Q: The target is a bacterial MoaD/ThiS family protein: MAELKFFGYLADLVGTRKKEVNLEKPIPLREMLPSPFPETNIIILINEKVGGLDSLIQDEDSVVLMPILSGG

The starting nanobody, numbered sequentially along its chain, is: QLQLQESGPGLVKPSETLSLTCTVSGGSISSRFAIWGWIRQPPGKGLEWIGDIIFGVYTMYNPSLENRVTISVDTSKNQFSLKLSSVTAADTAVYYCARLQIDLEDDRIDGVRGQGTLVTVSS

Backbone model:
């Protein structure tokens, strides 16, 4: 299963801190998220490397979504 | 205890480059899952994100500033820096360095911010 973890306001936006999805084939991360989803001022980590909304997510991937460092 | 301290000139002339350094003590700039960044607060305004360096490798900048900003790390000095070119009076602000540390075991993000330093852009 792919695992998505949401931090900060992104957890409130999605309605959960964690989401697990069975994937039979790679799909863009954007397709696993509510629409619209913030496209700026966020950090996306896929298996501990920086990624984006158009990154292909494979089964067993670990995805972290968090806001940028905002100071407040 | 991790501490962050901003340093650099408090007065910069218009059109020149603003240059600040953040010195990290009580921790390592090379810490795994650390995100290091700069924010600022112009007088009478809210906080504005400038940019981050993620895991010492990936940079992300505020699109409104990205043509003028560079963030870099000096691991030998346990420091990271901000350069902002072609400054105007609009760049007068209190500048802060900060760290976010991701704790994947506890699903937490721990934030630390420096005390801030006023930089004035003036003739």
């Amino acid at each position: 299963m792919a695992e998505l973890k949401f931090f900060g306001y992104l957890a409130d936006l999605v309605g959960t801190r964690k989401k697990e999805v069975n994937l039979e084939k790679p799909i863009p991360l954007r397709e696993m998220l509510p629409s619209p989803f913030p496209e700026t001022n966020i950090i996306i980590l896929i298996n501990e490397k920086v990624g984006g909304l158009d990154s292909l997510i494979q089964d067993e991937d670990s995805v972290v979504l968090m806001p940028i460092l905002s100071g407040g | 205890q991790l501490q962050l301290q901003e340093s650099g000139p408090g007065l910069v002339k218009p059109s020149e480059t603003l240059s600040l350094t953040c010195t990290v003590s009580g921790g390592s700039i090379s810490s795994r899952f650390a995100i290091w960044g700069w924010i600022r607060q112009p007088p009478g305004k809210g906080l504005e994100w400038i940019g981050d360096i993620i895991f010492g490798v990936y940079t992300m900048y505020n699109p409104s500033l990205e043509n003028r900003v560079t963030i870099s790390v000096d691991t030998s000095k346990n420091q990271f820096s901000l350069k902002l070119s072609s400054v105007t009076a609009a760049d007068t602000a209190v500048y802060y360095c900060a760290r976010l540390q991701i704790d994947l075991e506890d699903d937490r993000i721990d934030g630390v911010r420096g005390q801030g330093t006023l930089v004035t852009v003036s003739s």

A: Every structure and outcome here is computed, with a score of the predicted interface standing in for any measurement.

Q: What does D107M+I109E do?

A: It is predicted to strengthen binding and becomes the incumbent, the design that further mutations build on. In CDR3, Met107 gives up a salt bridge to target Lys5 but still touches Lys5 and Phe7 and reaches Arg17. Binder Glu109 trades contact with target Met66 for a hydrogen bond to the Gly8 backbone, which may anchor the loop.

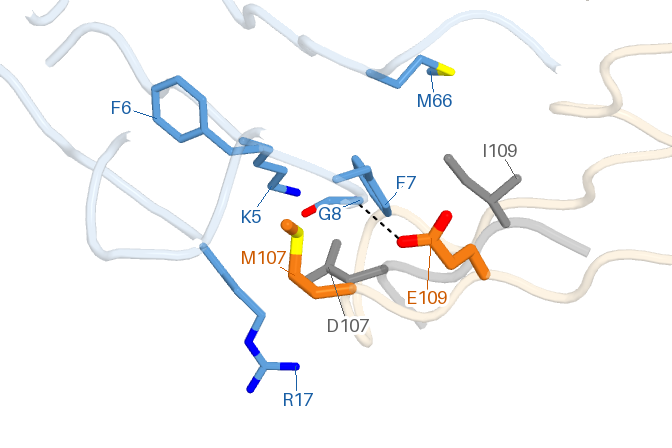
D107M+I109E, with old side chains gray, new ones orange, and target residues, including Lys5, Phe7, Gly8 and Arg17, blue. Only one of the repeated predictions is pictured each time, with dashes for its possible hydrogen bonds; some don't hold up in repeat predictions, and the text doesn't count them.

Q: And M107F+R108T?

A: This mutant is superior by the score, so both mutations stay. Binder Phe107 keeps methionine's partners and adds target Lys18, plausibly because a broad ring lies well against the long carbon stems of basic residues. Position 108 only grazes target Phe7 either way.

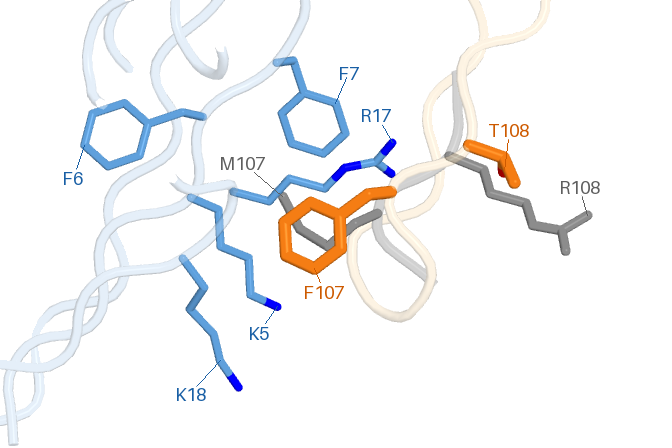
M107F+R108T beside target Lys5, Phe7, Arg17 and Lys18.

Q: How does D52K+A98S fare?

A: It is less likely to bind, by the model, and is dropped. Binder Asp52 hydrogen-bonds to the backbone of target Leu69, whereas lysine shifts to Ile68. Ser98 also loses alanine's contact with target Leu69, so both mutations may loosen the hold on that residue.

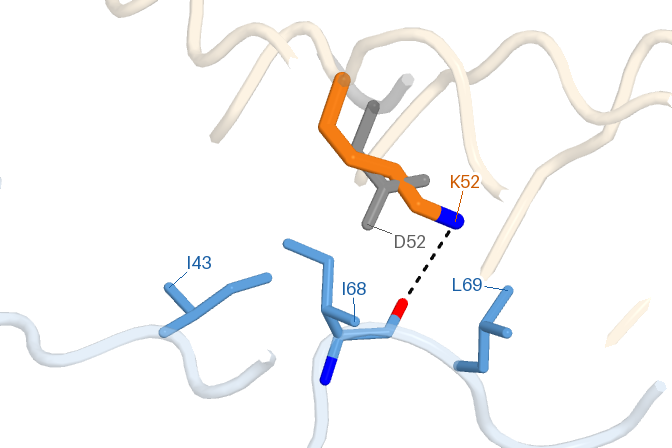
D52K near target Ile43, Ile68 and Leu69.

Q: What about F33Y+L100M?

A: The pair is expected to enhance affinity and is carried forward. In CDR1, Tyr33 still rests against target Glu48 and adds a hydrogen bond, a natural pairing of hydroxyl and carboxylate. The binder's flexible Met100 settles against target Leu69, which leucine only brushes.

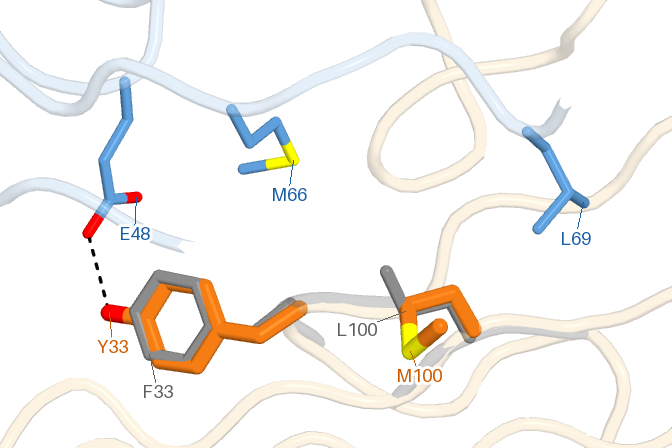
F33Y+L100M with target Glu48, Met66 and Leu69.

Q: And I54V+Y58Q?

A: It is inferior by the score, so the incumbent stands. In CDR2, Val54 adds contact with target Val50, and Gln58 hydrogen-bonds to that residue's backbone. These gains do not explain the decline.

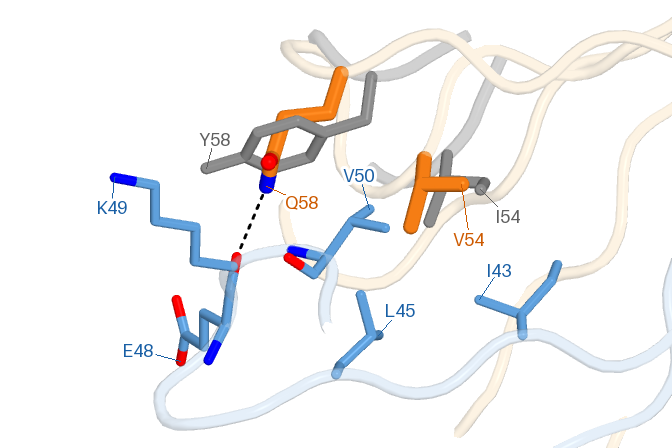
I54V+Y58Q beside target Ile43, Leu45, Lys49 and Val50.

Q: What happens with I54W+E109V?

A: Binding is predicted to weaken greatly, and the mutant is discarded. The model cannot place it reliably. Tryptophan may be too bulky where binder Ile54 meets target Ile43 and Leu45, and valine cannot supply glutamate's hydrogen bond to target Gly8.

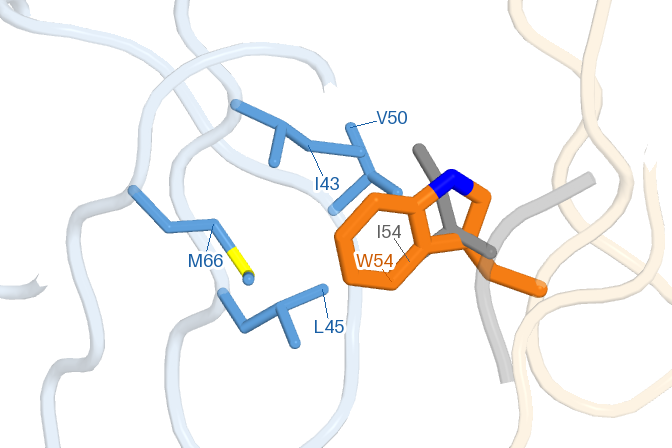
I54W with target Ile43, Leu45, Val50 and Met66.

Q: And I35L+I102V?

A: By the model, this mutant is more likely to bind, and it becomes the incumbent. Binder Leu35 keeps target Met66 and Leu69 and adds Ile43 and Ile68, suggesting that its branching better fits this hydrophobic patch. The smaller Val102 retains target Phe7 but lets go of Met66. Binder Tyr33 meanwhile exchanges its hydrogen bond for contact with target Leu45 and Val64.

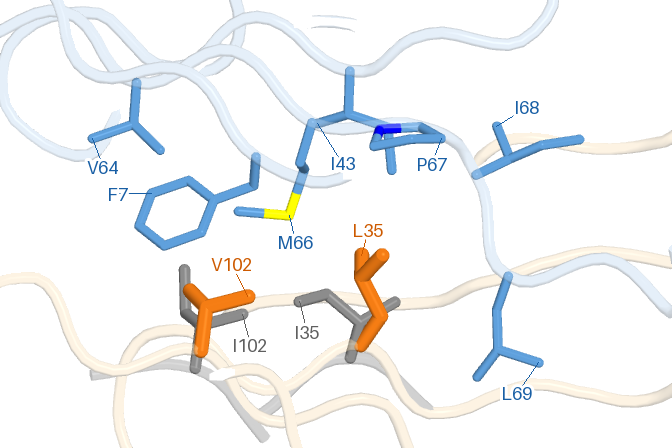
I35L+I102V among target Phe7, Ile43, Met66, Ile68 and Leu69.

Q: What comes of F55Y+T108D?

A: It is expected to reduce affinity sharply and is not kept. No dependable complex emerges, so the cause is uncertain. Binder Phe55 lies against target Leu45 and Glu48, where an added hydroxyl might fit poorly, while a new charge at 108 could disturb the already acidic CDR3.

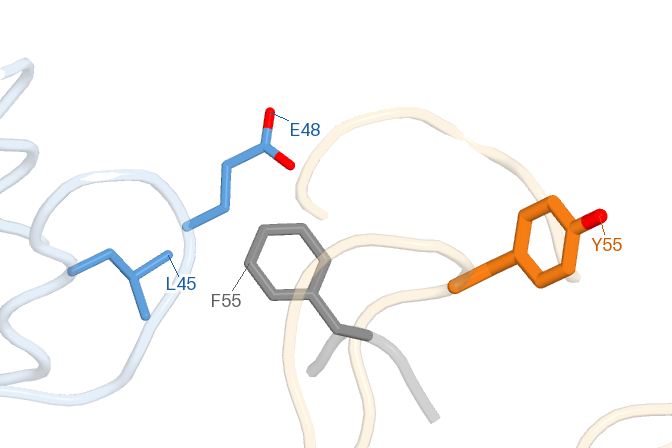
F55Y beside target Leu45 and Glu48.

Q: How about Y58F+F107H?

A: The score ranks it inferior, leaving the incumbent in place. Without its hydroxyl, binder residue 58 moves from target Lys49 and Val50 to Ile43. Binder His107 hydrogen-bonds to the backbones of target Phe6 and Arg17 but loses Lys18. Those bonds apparently do not offset the lost packing, though either mutation could be responsible.

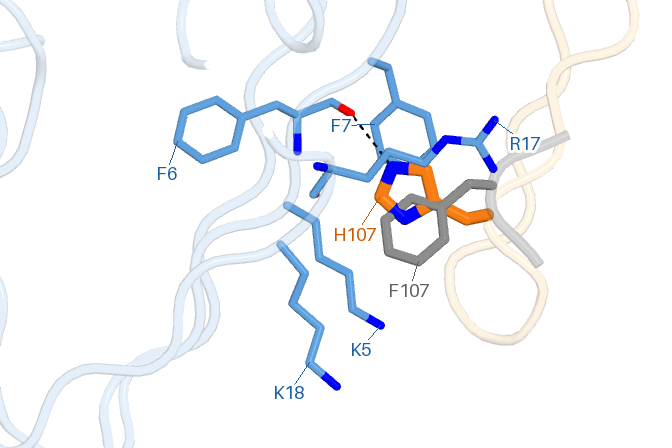
F107H with target Lys5, Phe6, Phe7, Arg17 and Lys18.

Q: And L35V+E109D?

A: This mutant is far less likely to bind, by the model, and is set aside. Binder Val35 no longer reaches target Met66 or Ile68, and binder Asp109 loses both target Phe7 and the Gly8 hydrogen bond. Each side chain keeps its character but is shorter, which suggests that reach matters.

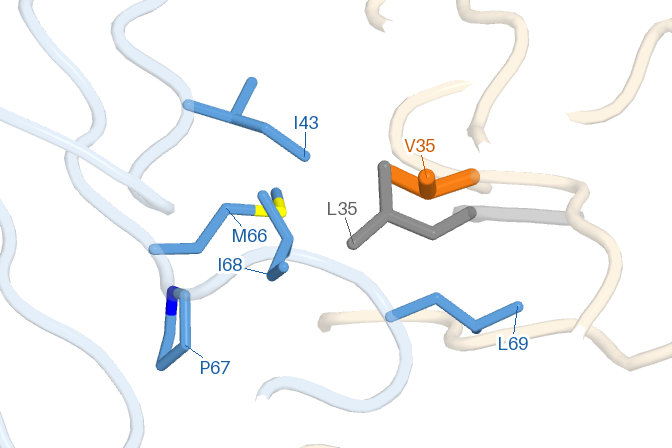
L35V among target Ile43, Met66, Ile68 and Leu69.

Q: What does M60W+E109L do?

A: It is predicted to weaken binding severely, so neither mutation stays. Binder Trp60 gives up target Ile42 for Val50 and Ile68, while binder Leu35 and Trp49 lose target Leu69, perhaps through crowding. Leu109 still touches target Phe7, but its side chain cannot hydrogen-bond to Gly8.

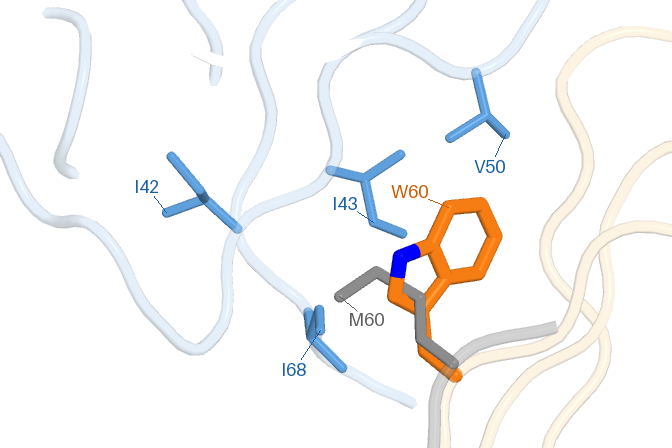
M60W near target Ile42, Ile43, Val50 and Ile68.

Q: And Q101K+G111Y?

A: Enhanced affinity is expected, making this the incumbent. Binder Tyr111 lays a ring against Leu69 and Gly71 in the target's tail, where glycine makes no lasting contact. That is the visible gain, although an indirect effect of binder Lys101, which stays off the target, cannot be excluded.

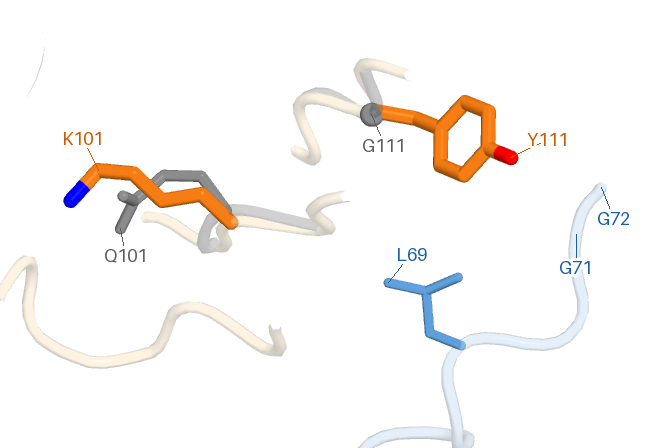
Q101K+G111Y with target Leu69, Gly71 and Gly72.

Q: How does T59A+M60I compare?

A: It is about level by the score, so the incumbent remains. Binder Met60 spans target Ile42, Ile43 and Ile68, whereas isoleucine keeps only Ile43. Position 59 engages the target in neither form.

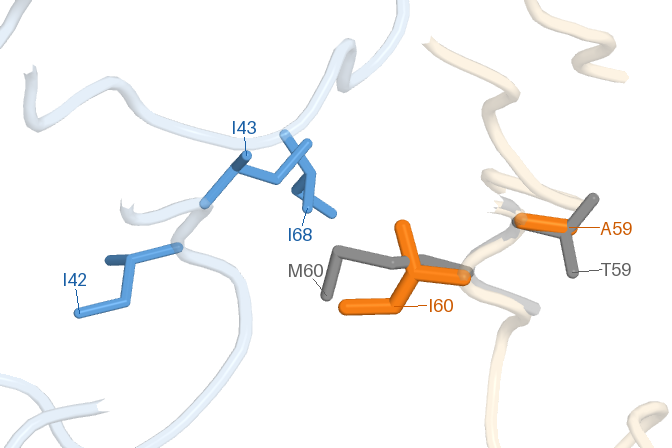
T59A+M60I beside target Ile42, Ile43 and Ile68.

Q: And S30R+M60I?

A: Predicted binding is essentially unchanged, and the pair is not adopted. Binder Arg30, like serine, finds no stable partner on the target. Here Ile60 touches target Ile43 and Ile68.

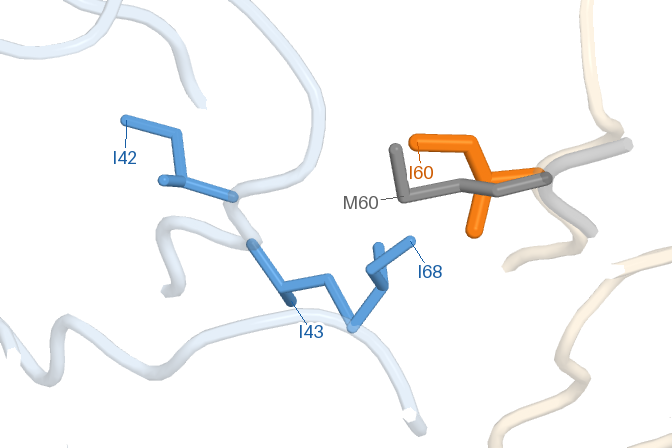
M60I near target Ile42, Ile43 and Ile68.

Q: What about V57G+M60I?

A: By the model, it is about as likely to bind as the incumbent, which stays. Binder position 57 sits off the interface, and Ile60 again meets target Ile43 and Ile68. Together, the M60I mutants suggest that a similarly sized hydrophobic residue can replace methionine.

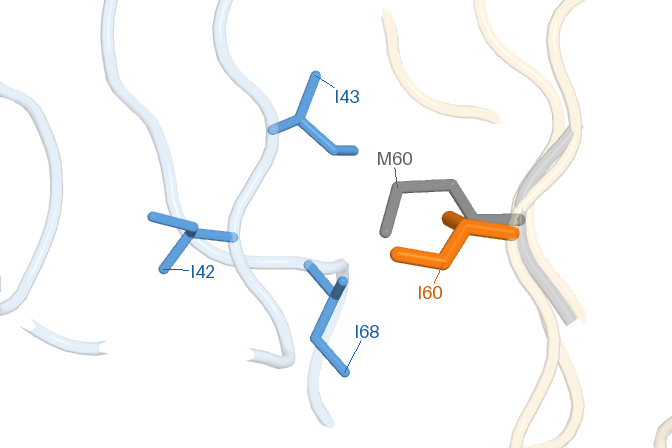
M60I with target Ile42, Ile43 and Ile68.

Q: And I54L+D106E?

A: It is far inferior by the score and is rejected. Binder Leu54 meets target Leu45 more fully, but neighboring Phe55 loses target Leu45 and Glu48, so leucine may displace it. Position 106 only skims target Arg17 with either acid. The contacts leave the size of the drop unclear.

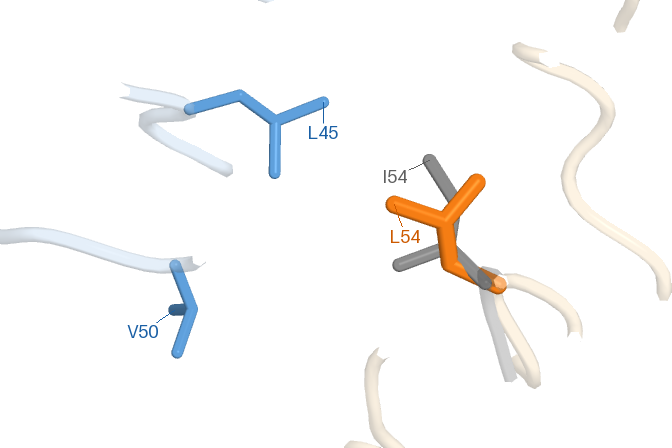
I54L beside target Leu45 and Val50.

Q: What happens with V102L+D103I?

A: A large reduction in affinity is expected, and the incumbent holds. Binder Leu102 touches target Phe7 and Met66, as valine does in the incumbent, and position 103 remains marginal. However, binder Phe107 loses target Phe7, and binder Tyr111 loses target Gly71. Added bulk or the missing aspartate may reshape CDR3.

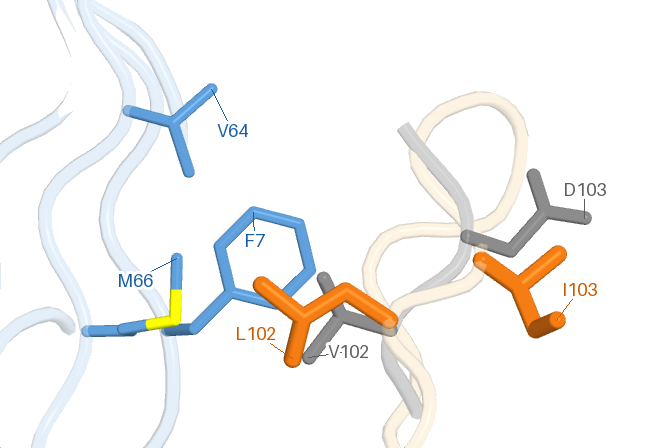
V102L+D103I near target Phe7, Val64 and Met66.

Q: Which design is best overall?

A: The incumbent, carrying F33Y+I35L+L100M+Q101K+I102V+D107F+R108T+I109E+G111Y, is predicted to bind far more strongly than the start, with a confidently modelled interface. Its sequence is: QLQLQESGPGLVKPSETLSLTCTVSGGSISSRYALWGWIRQPPGKGLEWIGDIIFGVYTMYNPSLENRVTISVDTSKNQFSLKLSSVTAADTAVYYCARMKVDLEDFTEDYVRGQGTLVTVSS

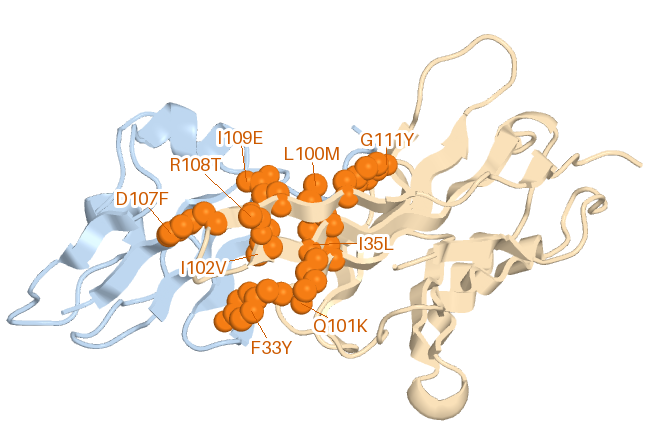
The final complex, with the target pale blue, the binder pale orange, and side chains that differ from the start as orange spheres.

Q: What does this target want from a binder?

A: The predictions favor closely fitted hydrophobic side chains backed by polar anchors. Around target Phe7, they favor binder Val102, Leu104 and an aromatic Phe107, with Glu109 reaching the target's Gly8 backbone. The target's Ile43, Met66 and Ile68 patch suits binder Leu35 and a medium-sized hydrophobic residue at 60.

The target's tail is held by binder Trp49 and Asp52 through backbone hydrogen bonds, with Ala98, Met100 and Tyr111 against target Leu69. Along target Leu45 to Val50, the favored binder residues are aromatic Tyr33, Phe55 and Tyr58, plus Arg32 in a salt bridge with target Glu48.

The predictions argue against shortening Leu35, replacing Glu109, reversing the charge at 52, enlarging Val102, or altering Ile54, Phe55 and Tyr58 in the binder. Because the mutations come in pairs, each single-position preference remains an inference.